# Shaping a nanobody interface against a DUF1364 domain-containing protein

The target, a DUF1364 domain-containing protein: MKIVSKKLRDSARDEECTLQIVGVCNFNWQTTILAHLPDESNGMSTKSDDISACYACHACHDAIDRRNNDALMTGEEREWYMRRAMVRTWRRLIEKGIVNIKGIK

The starting nanobody: EVQLVESGGGLVQPGGSLRLSCTASGMIDSIIGMGWYRQAPGNQRELAATIYSSGFEKYADSVKGRFTISRDKNTVYLQMNSLKPEDTAVYYCHLNLRESEDEGPLYWGQGTQVTVSS

This is the structural model for those sequences.
């Protein structure tokens, strides 16, 4: 099942970039989008699962999307950036009331 | 805890040189990259230069050929040659550590003023 939500995508407007890749981030939150990240739902022609995503500025999104970016980050560092960014984005979505998790106090 | 200590700023005439340094204290084994952003009054913070753990050096187009970044262990240096009035800004040292599990692993210095004026 793929999750596609205009409300999730629109939620990124003016939000802080959650990737903040060292030496890449432009710190211009006006460019922030809900950027899709690689996961198992990223089959050969599909890129639209909104739960596998983070708030990212244009520069960080471009950098994380490139496969052979070894000069800027190792594969392990790239995975670390993405994991951190997803968690930070989910926290923000919950804070904004866009995502509700049953049982939260 | 990681702390950043910056030095080397000041007032210089156009065409002059300055060398910035930034020393990181604390756990430094997982540094992904270190370098400087700069911010002039009324502008957004922008990259000046970053050196990565791979040794790769990244520069803003406006400083290429004039600035050189280098690293010796936990200290990063920015050699700034052929300085122009448009290089006037506060220069902020920054670094990123991979091993941090908290929400804000980016570390920033307090900033050092560089002023290029006749």
């Amino acid at each position: 099942m793929k999750i596609v939500s205009k409300k999730l995508r629109d939620s990124a407007r003016d939000e802080e970039c959650t990737l903040q890749i060292v030496g890449v981030c432009n710190f211009n939150w006006q460019t922030t989008i809900l950027a899709h990240l690689p996961d198992e739902s990223n089959g050969m022609s599909t890129k639209s699962d909104d739960i596998s995503a983070c708030y990212a500025c244009h520069a960080c999104h471009d950098a994380i999307d490139r496969r052979n970016n070894d000069a800027l980050m190792t594969g392990e560092e790239r995975e670390w950036y993405m994991r951190r960014a997803m968690v930070r984005t989910w926290r923000r979505l919950i804070e904004k009331g866009i995502v509700n998790i049953k049982g939260i106090k | 805890e990681v702390q950043l200590v910056e030095s080397g700023g000041g007032l210089v005439q156009p065409g002059g040189s300055l060398r910035l340094s930034c020393t990181a204290s604390g756990m430094i084994d997982s540094i992904i990259g270190m370098g400087w952003y700069r911010q002039a009054p009324g502008n957004q913070r922008e990259l000046a230069a970053t050196i990565y753990s791979s040794g790769f050096e990244k520069y803003a187009d406006s400083v290429k050929g004039r600035f050189t970044i280098s690293r010796d262990k936990n200290t990063v240096y920015l050699q700034m040659n052929s300085l122009k009035p448009e290089d006037t800004a506060v220069y902020y040292c920054h670094l990123n550590l991979r091993e941090s599990e908290d929400e804000g692993p980016l570390y920033w210095g307090q900033g050092t003023q560089v002023t290029v004026s006749s």

The target site combined two loop regions, Q20 to N28 and A71 to L72, with a helical surface bearing aromatic W80 and Y81, acidic E76 and E77, and several arginines. Numbering is sequential along each chain, rather than by an antibody scheme, and all mutations were in the binder. Structures and outcomes alike were computed, not measured, with binding predicted from a model's score for the interface.

## The surroundings of target V22

The first step changed I to K at position 32 and L to V at position 97. In CDR1, I32 had rested against target V22, E77, W80 and Y81, while L97 in CDR3 only grazed W80. The variant ranked far worse than the start and could not be placed confidently. A charge among largely nonpolar neighbours was a plausible cause, although neither mutation was isolated.

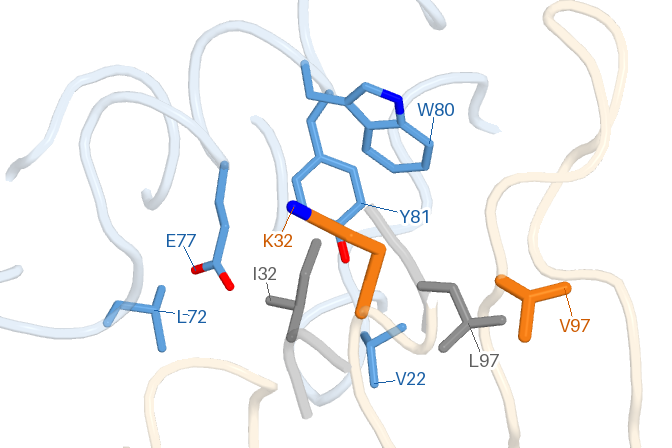
I to K at 32 and L to V at 97 near target V22 and W80, with old side chains gray, new ones orange and target residues blue. Only one of the repeated predictions is pictured each time, with dashes for its possible hydrogen bonds; the discussion ignores those that don't recur across predictions.

Step 2 changed Y to L at position 52 in CDR2, where tyrosine had touched target V22 and L72 and hydrogen-bonded to the V22 backbone. A large predicted loss followed, with no reliable pose. Leucine lacks both the ring and the hydroxyl, and either could have mattered.

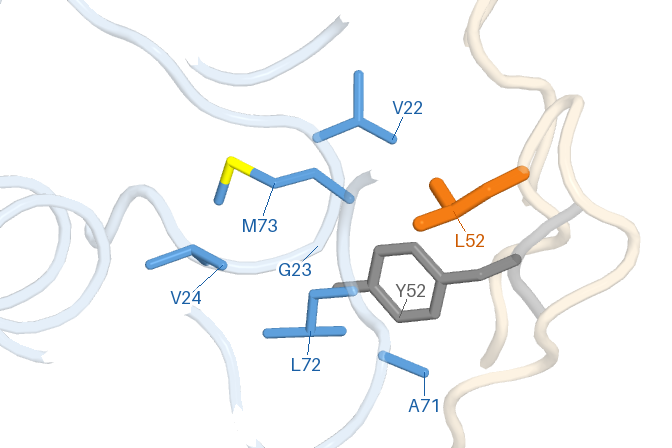
Y to L at 52, beside target V22 and L72.

Step 3 changed L to I at position 106, a CDR3 residue lying against target Q20 and F27. This design ranked better and became the current lead. I106 contacted Q20 and V22, suggesting that branching nearer the backbone fitted this loop better while preserving nonpolar bulk.

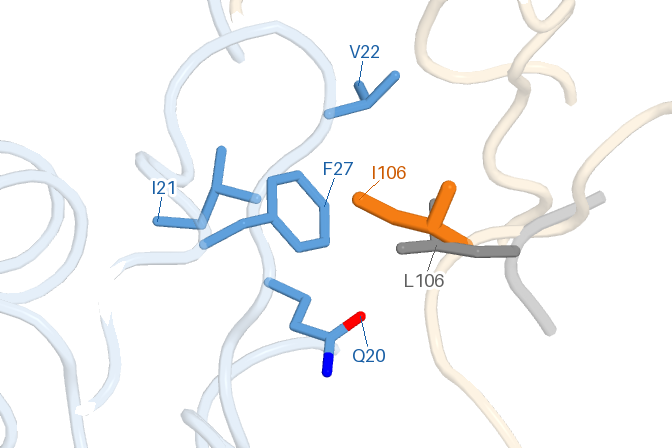
L to I at 106, with target Q20, V22 and F27.

Step 4 paired Y to F at position 52 with S to P at position 100. Y52 had hydrogen-bonded to target V22, and S100 had brushed W80 and R84. The pair was far inferior by the score, and its placement was uncertain. Either the missing hydroxyl or proline's constraint on CDR3 might have been responsible.

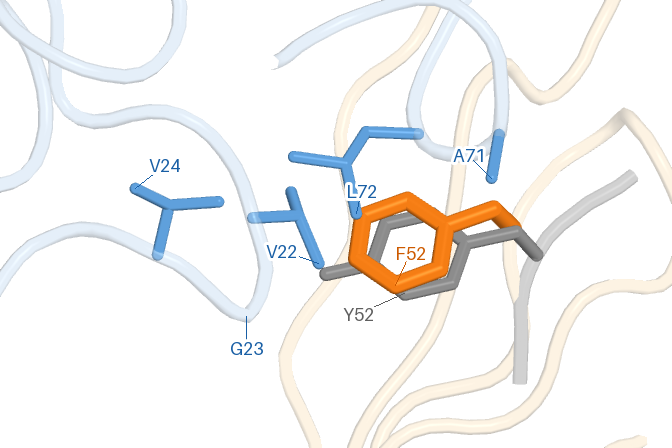
Y to F at 52, near target V22 and L72.

In step 5, N to Y at position 96 replaced a CDR3 residue that touched target V22 and W80 and hydrogen-bonded to Y81. The predicted loss was large, and no dependable complex emerged. Tyrosine was probably too bulky for this space.

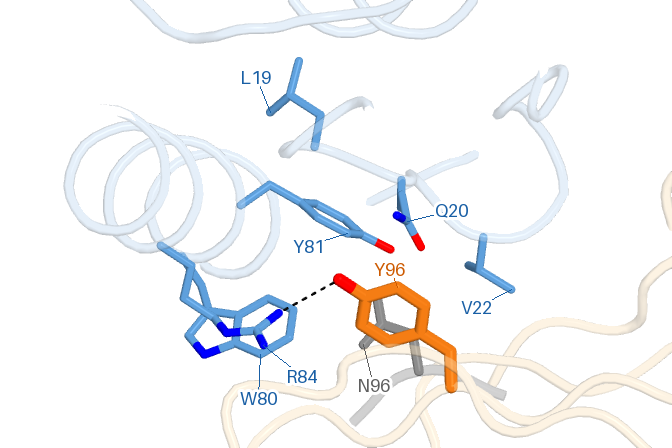
N to Y at 96, among target V22, W80 and Y81.

## CDR1, CDR3 and the helical surface

Step 6 combined S to V at position 100 with D to L at position 102. S100 had skimmed target W80 and R84, and the D102 backbone had hydrogen-bonded to R84. The ranking was essentially unchanged, so the current lead stayed. V100 made no lasting contact, while L102 kept the bond and leaned on R83 and R84. Binder Y37 and N96 gained hydrogen bonds to the target backbone, without evident benefit.

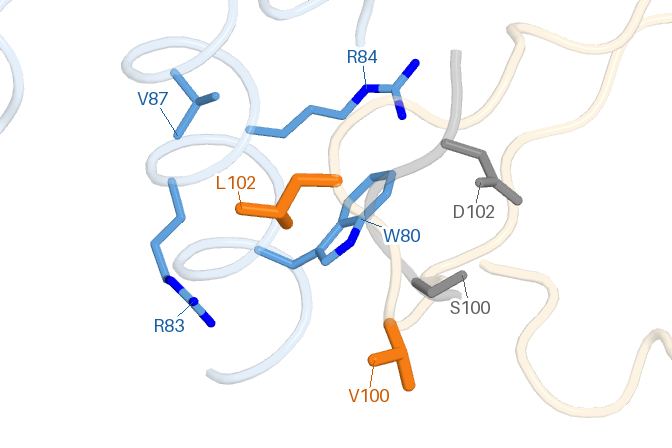
S to V at 100 and D to L at 102 near target R83 and R84, with the old binder overlaid on the new pose.

Step 7 changed I to T at position 32 and H to D at position 94, both of which had contacted target V22. The variant ranked far worse and lacked a convincing pose. Added polarity beside this valine may have been costly.

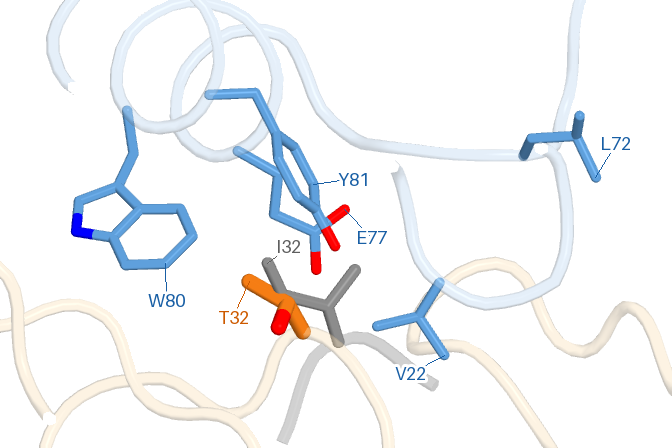
I to T at 32, with target V22, W80 and Y81.

Step 8 changed I to H at position 32, amid target V22, E77, W80 and Y81. By the score it was far inferior, and the model could not settle on a placement. A flat, polar ring presumably substituted poorly for a branched hydrocarbon.

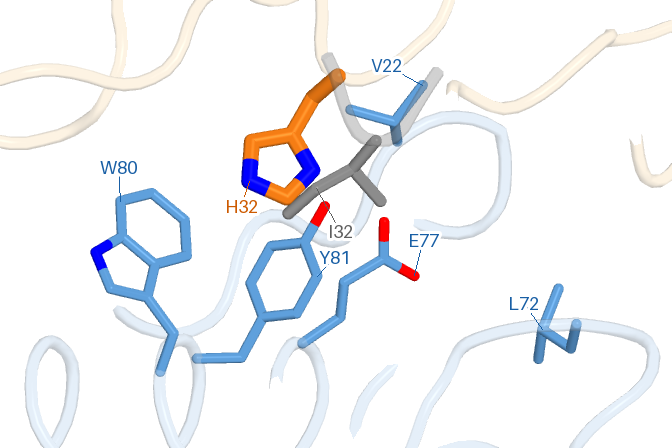
I to H at 32, among target V22, E77 and W80.

Step 9 joined N to E at position 96 with E to L at position 99. N96 had hydrogen-bonded to target Y81, and the E99 backbone to W80. The result was a large predicted loss without a trustworthy pose. Burying a carboxylate near V22 and W80 could explain it, though position 99 may have contributed.

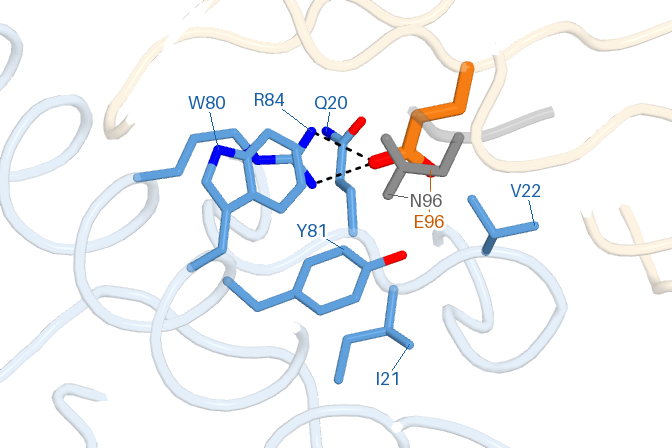
N to E at 96, near target V22, W80 and Y81.

Step 10 tested I to T at position 32 alone, again facing target V22, E77, W80 and Y81. It ranked far worse. T32 touched E77 and hydrogen-bonded to Y81 but lost V22 and W80. New hydrogen bonds from binder S53 and G104 did not compensate, suggesting that nonpolar packing mattered more here.

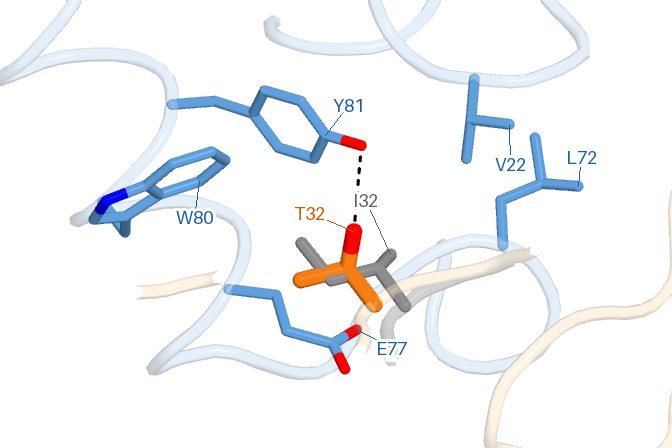
I to T at 32, beside target E77 and Y81.

Step 11 changed G to H at position 33, where glycine had scarcely reached target V22. The predicted loss was large, leaving the pose unresolved. There was probably little room for a ring.

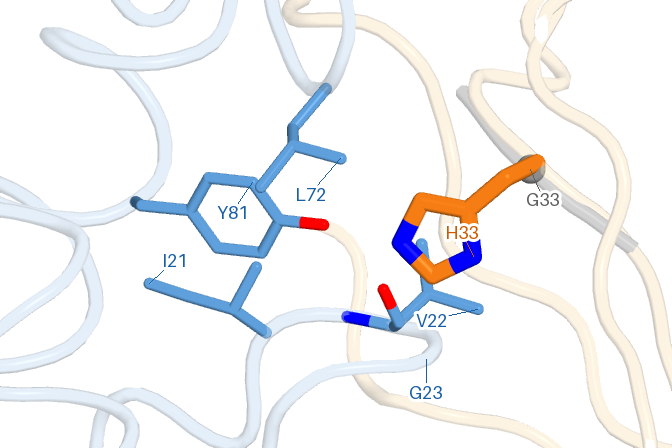
G to H at 33 near target V22 and G23, with the variant overlaid on the earlier pose.

## CDR2 and the edges of the site

Step 12 changed F to Y at position 56 and D to T at position 102. F56 had covered target A71 and L72, and the D102 backbone had bonded to R84. Superior by the score, this variant became the current lead. Y56 kept the ring's contacts, and T102 reached V87. Binder N96 and S100 gained hydrogen bonds to R84 and W80 respectively, while I32 and Y37 lost some packing. CDR3 may have settled more favourably, but neither mutation could be credited alone.

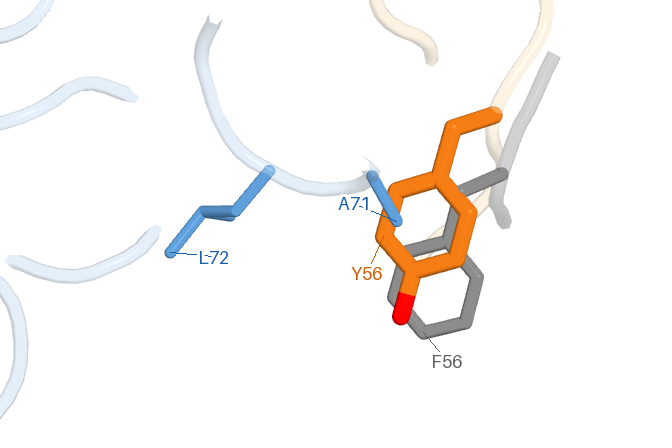
F to Y at 56, with target A71 and L72.

Step 13 introduced Y to R at position 56 and I to N at position 106. Y56 had lain against target A71 and L72, and I106 by then against Q20 and F27. The design ranked far worse, with no reliable placement, possibly because both packing sites became too polar.

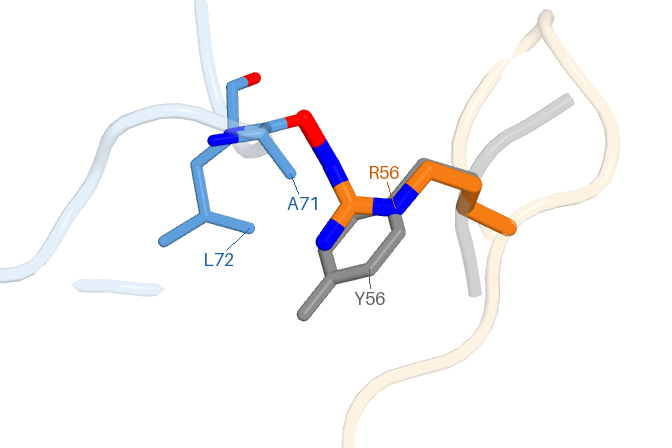
Y to R at 56, beside target A71 and L72.

Step 14 changed S to F at position 54 and K to F at position 58. S54 had grazed target A71, and K58 had hydrogen-bonded to the G23 backbone. A large predicted loss resulted, and the pose was uncertain. The added rings may have crowded CDR2.

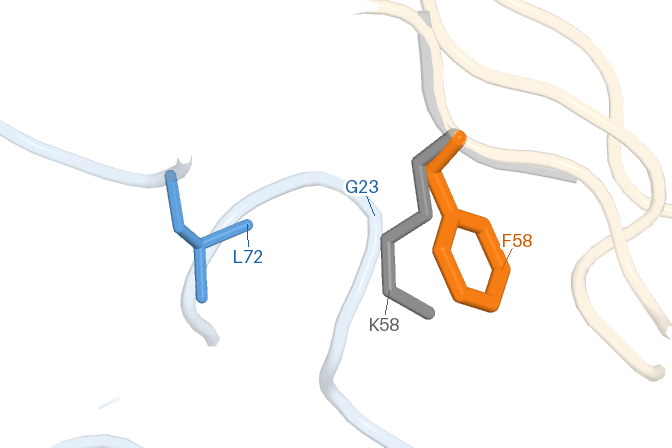
K to F at 58 near target G23 and L72, with the variant overlaid on the earlier pose.

Step 15 combined Y to S at position 52 with G to L at position 104. Y52 had engaged target V22 and L72, and the G104 backbone had bonded to R84. The variant was far inferior by the score and gave no credible complex. Losing either the ring's reach or glycine's flexibility could account for this.

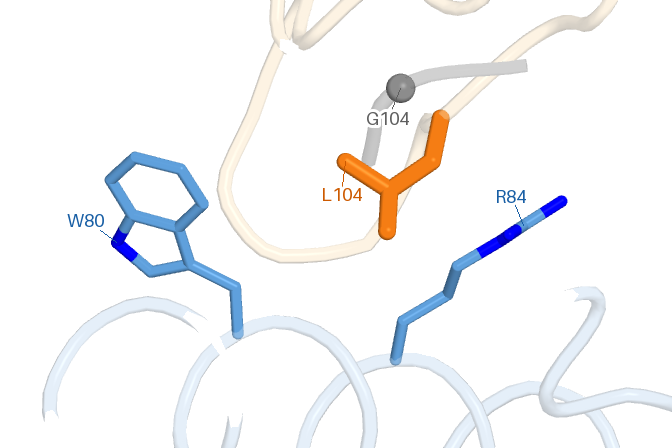
G to L at 104, with target W80 and R84.

## CDR2 and CDR3 across the loops and helices

Step 16 changed Y to I at position 52 and N to H at position 96. Both had touched target V22, with Y52 bonding to its backbone and N96 to R84. This pair ranked far worse. I52 kept its packing but lost the hydrogen bond, whereas H96 kept its contacts and added Y81. The lost bond was a likely contributor, as was a broken salt bridge between binder R98 and target E76.

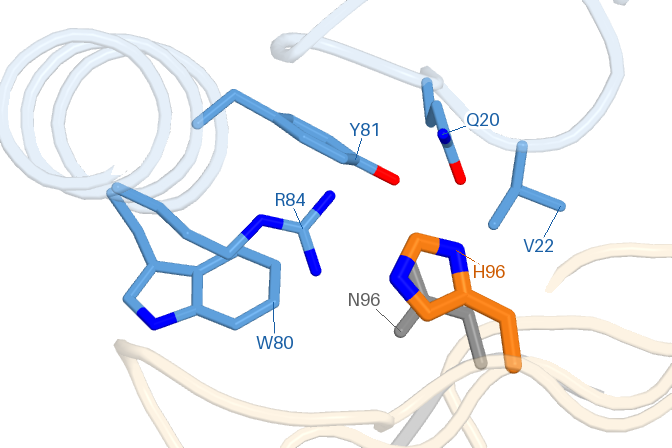
N to H at 96, among target V22, Y81 and R84.

Step 17 changed K to L at position 58 and N to L at position 96, which had hydrogen-bonded to target G23 and R84 respectively. A predicted gain made this the current lead. L58 only skirted G23 and L72, while L96 nestled against V22, W80 and Y81. Filling that hydrophobic hollow plausibly outweighed the lost bonds, although the mutations were not separated.

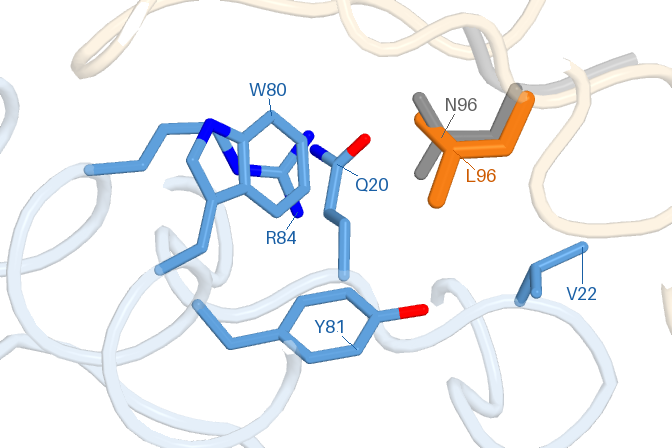
N to L at 96, among target V22, W80 and Y81.

Step 18 paired S to I at position 53 with I to L at position 106. S53 had just reached target E77, and I106 had contacted Q20 and F27. The variant proved far inferior by the score. L106 kept those partners and I53 found no steady one, but the pose shifted and binder Y37 lost C25 and F27. The local contacts did not explain that shift.

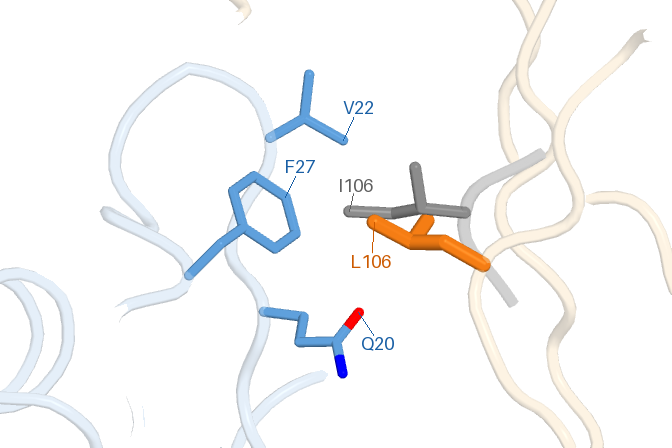
I to L at 106, with target Q20, V22 and F27.

Step 19 changed E to Q at position 101 and I to V at position 106. E101, though near target E76, had formed a salt bridge and a backbone hydrogen bond with R83, while I106 had touched Q20 and F27. The predicted loss was large. Q101 held no stable contact and V106 merely brushed Q20, so both lost charge and reduced bulk may have counted.

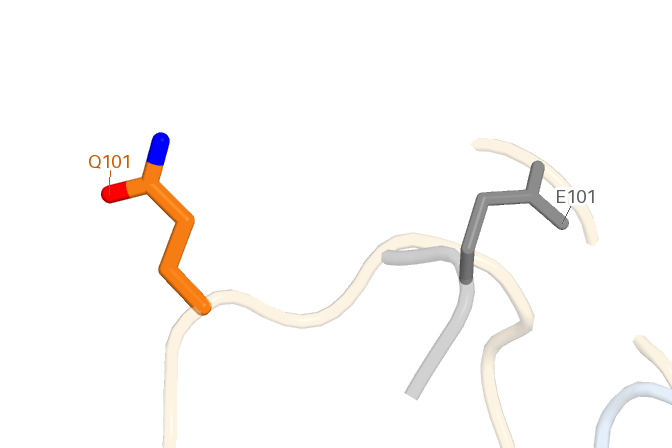
E to Q at 101, with the old binder overlaid on the new pose.

## The interface as a whole

The best design came from step 17 and ranked far better than the start. It carried F to Y at position 56, K to L at 58, N to L at 96, D to T at 102 and L to I at 106.

Its sequence: EVQLVESGGGLVQPGGSLRLSCTASGMIDSIIGMGWYRQAPGNQRELAATIYSSGYELYADSVKGRFTISRDKNTVYLQMNSLKPEDTAVYYCHLLLRESETEGPIYWGQGTQVTVSS

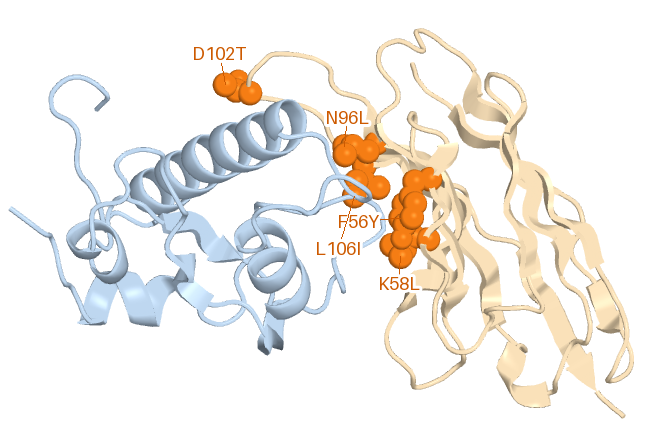
The final complex, with the target pale blue, the binder pale orange and side chains differing from the start as orange spheres.

The predictions favoured moderately sized nonpolar side chains around target V22, F27, W80 and Y81: isoleucine at binder positions 32 and 106 and, on paired evidence, leucine at 96. They also favoured tyrosine at 52, offering both packing and a hydrogen bond to the target backbone, and glycine at 33. An aromatic residue at 56 covered target A71 and L72, while framework Y37, Q44, L47 and W108 lined the loop from G23 to N28. On the helical side, binder R98, E101 and E103 complemented target E76, R83 and R91, and T102 packed against R83 and V87.

The clearest changes to avoid were polar residues at 32, bulky rings at 33 or 96, and replacement of Y52. Paired mutations also cautioned against a negative charge at 96 and smaller or polar residues at 106. Extra hydrogen bonds alone did not ensure better predicted binding.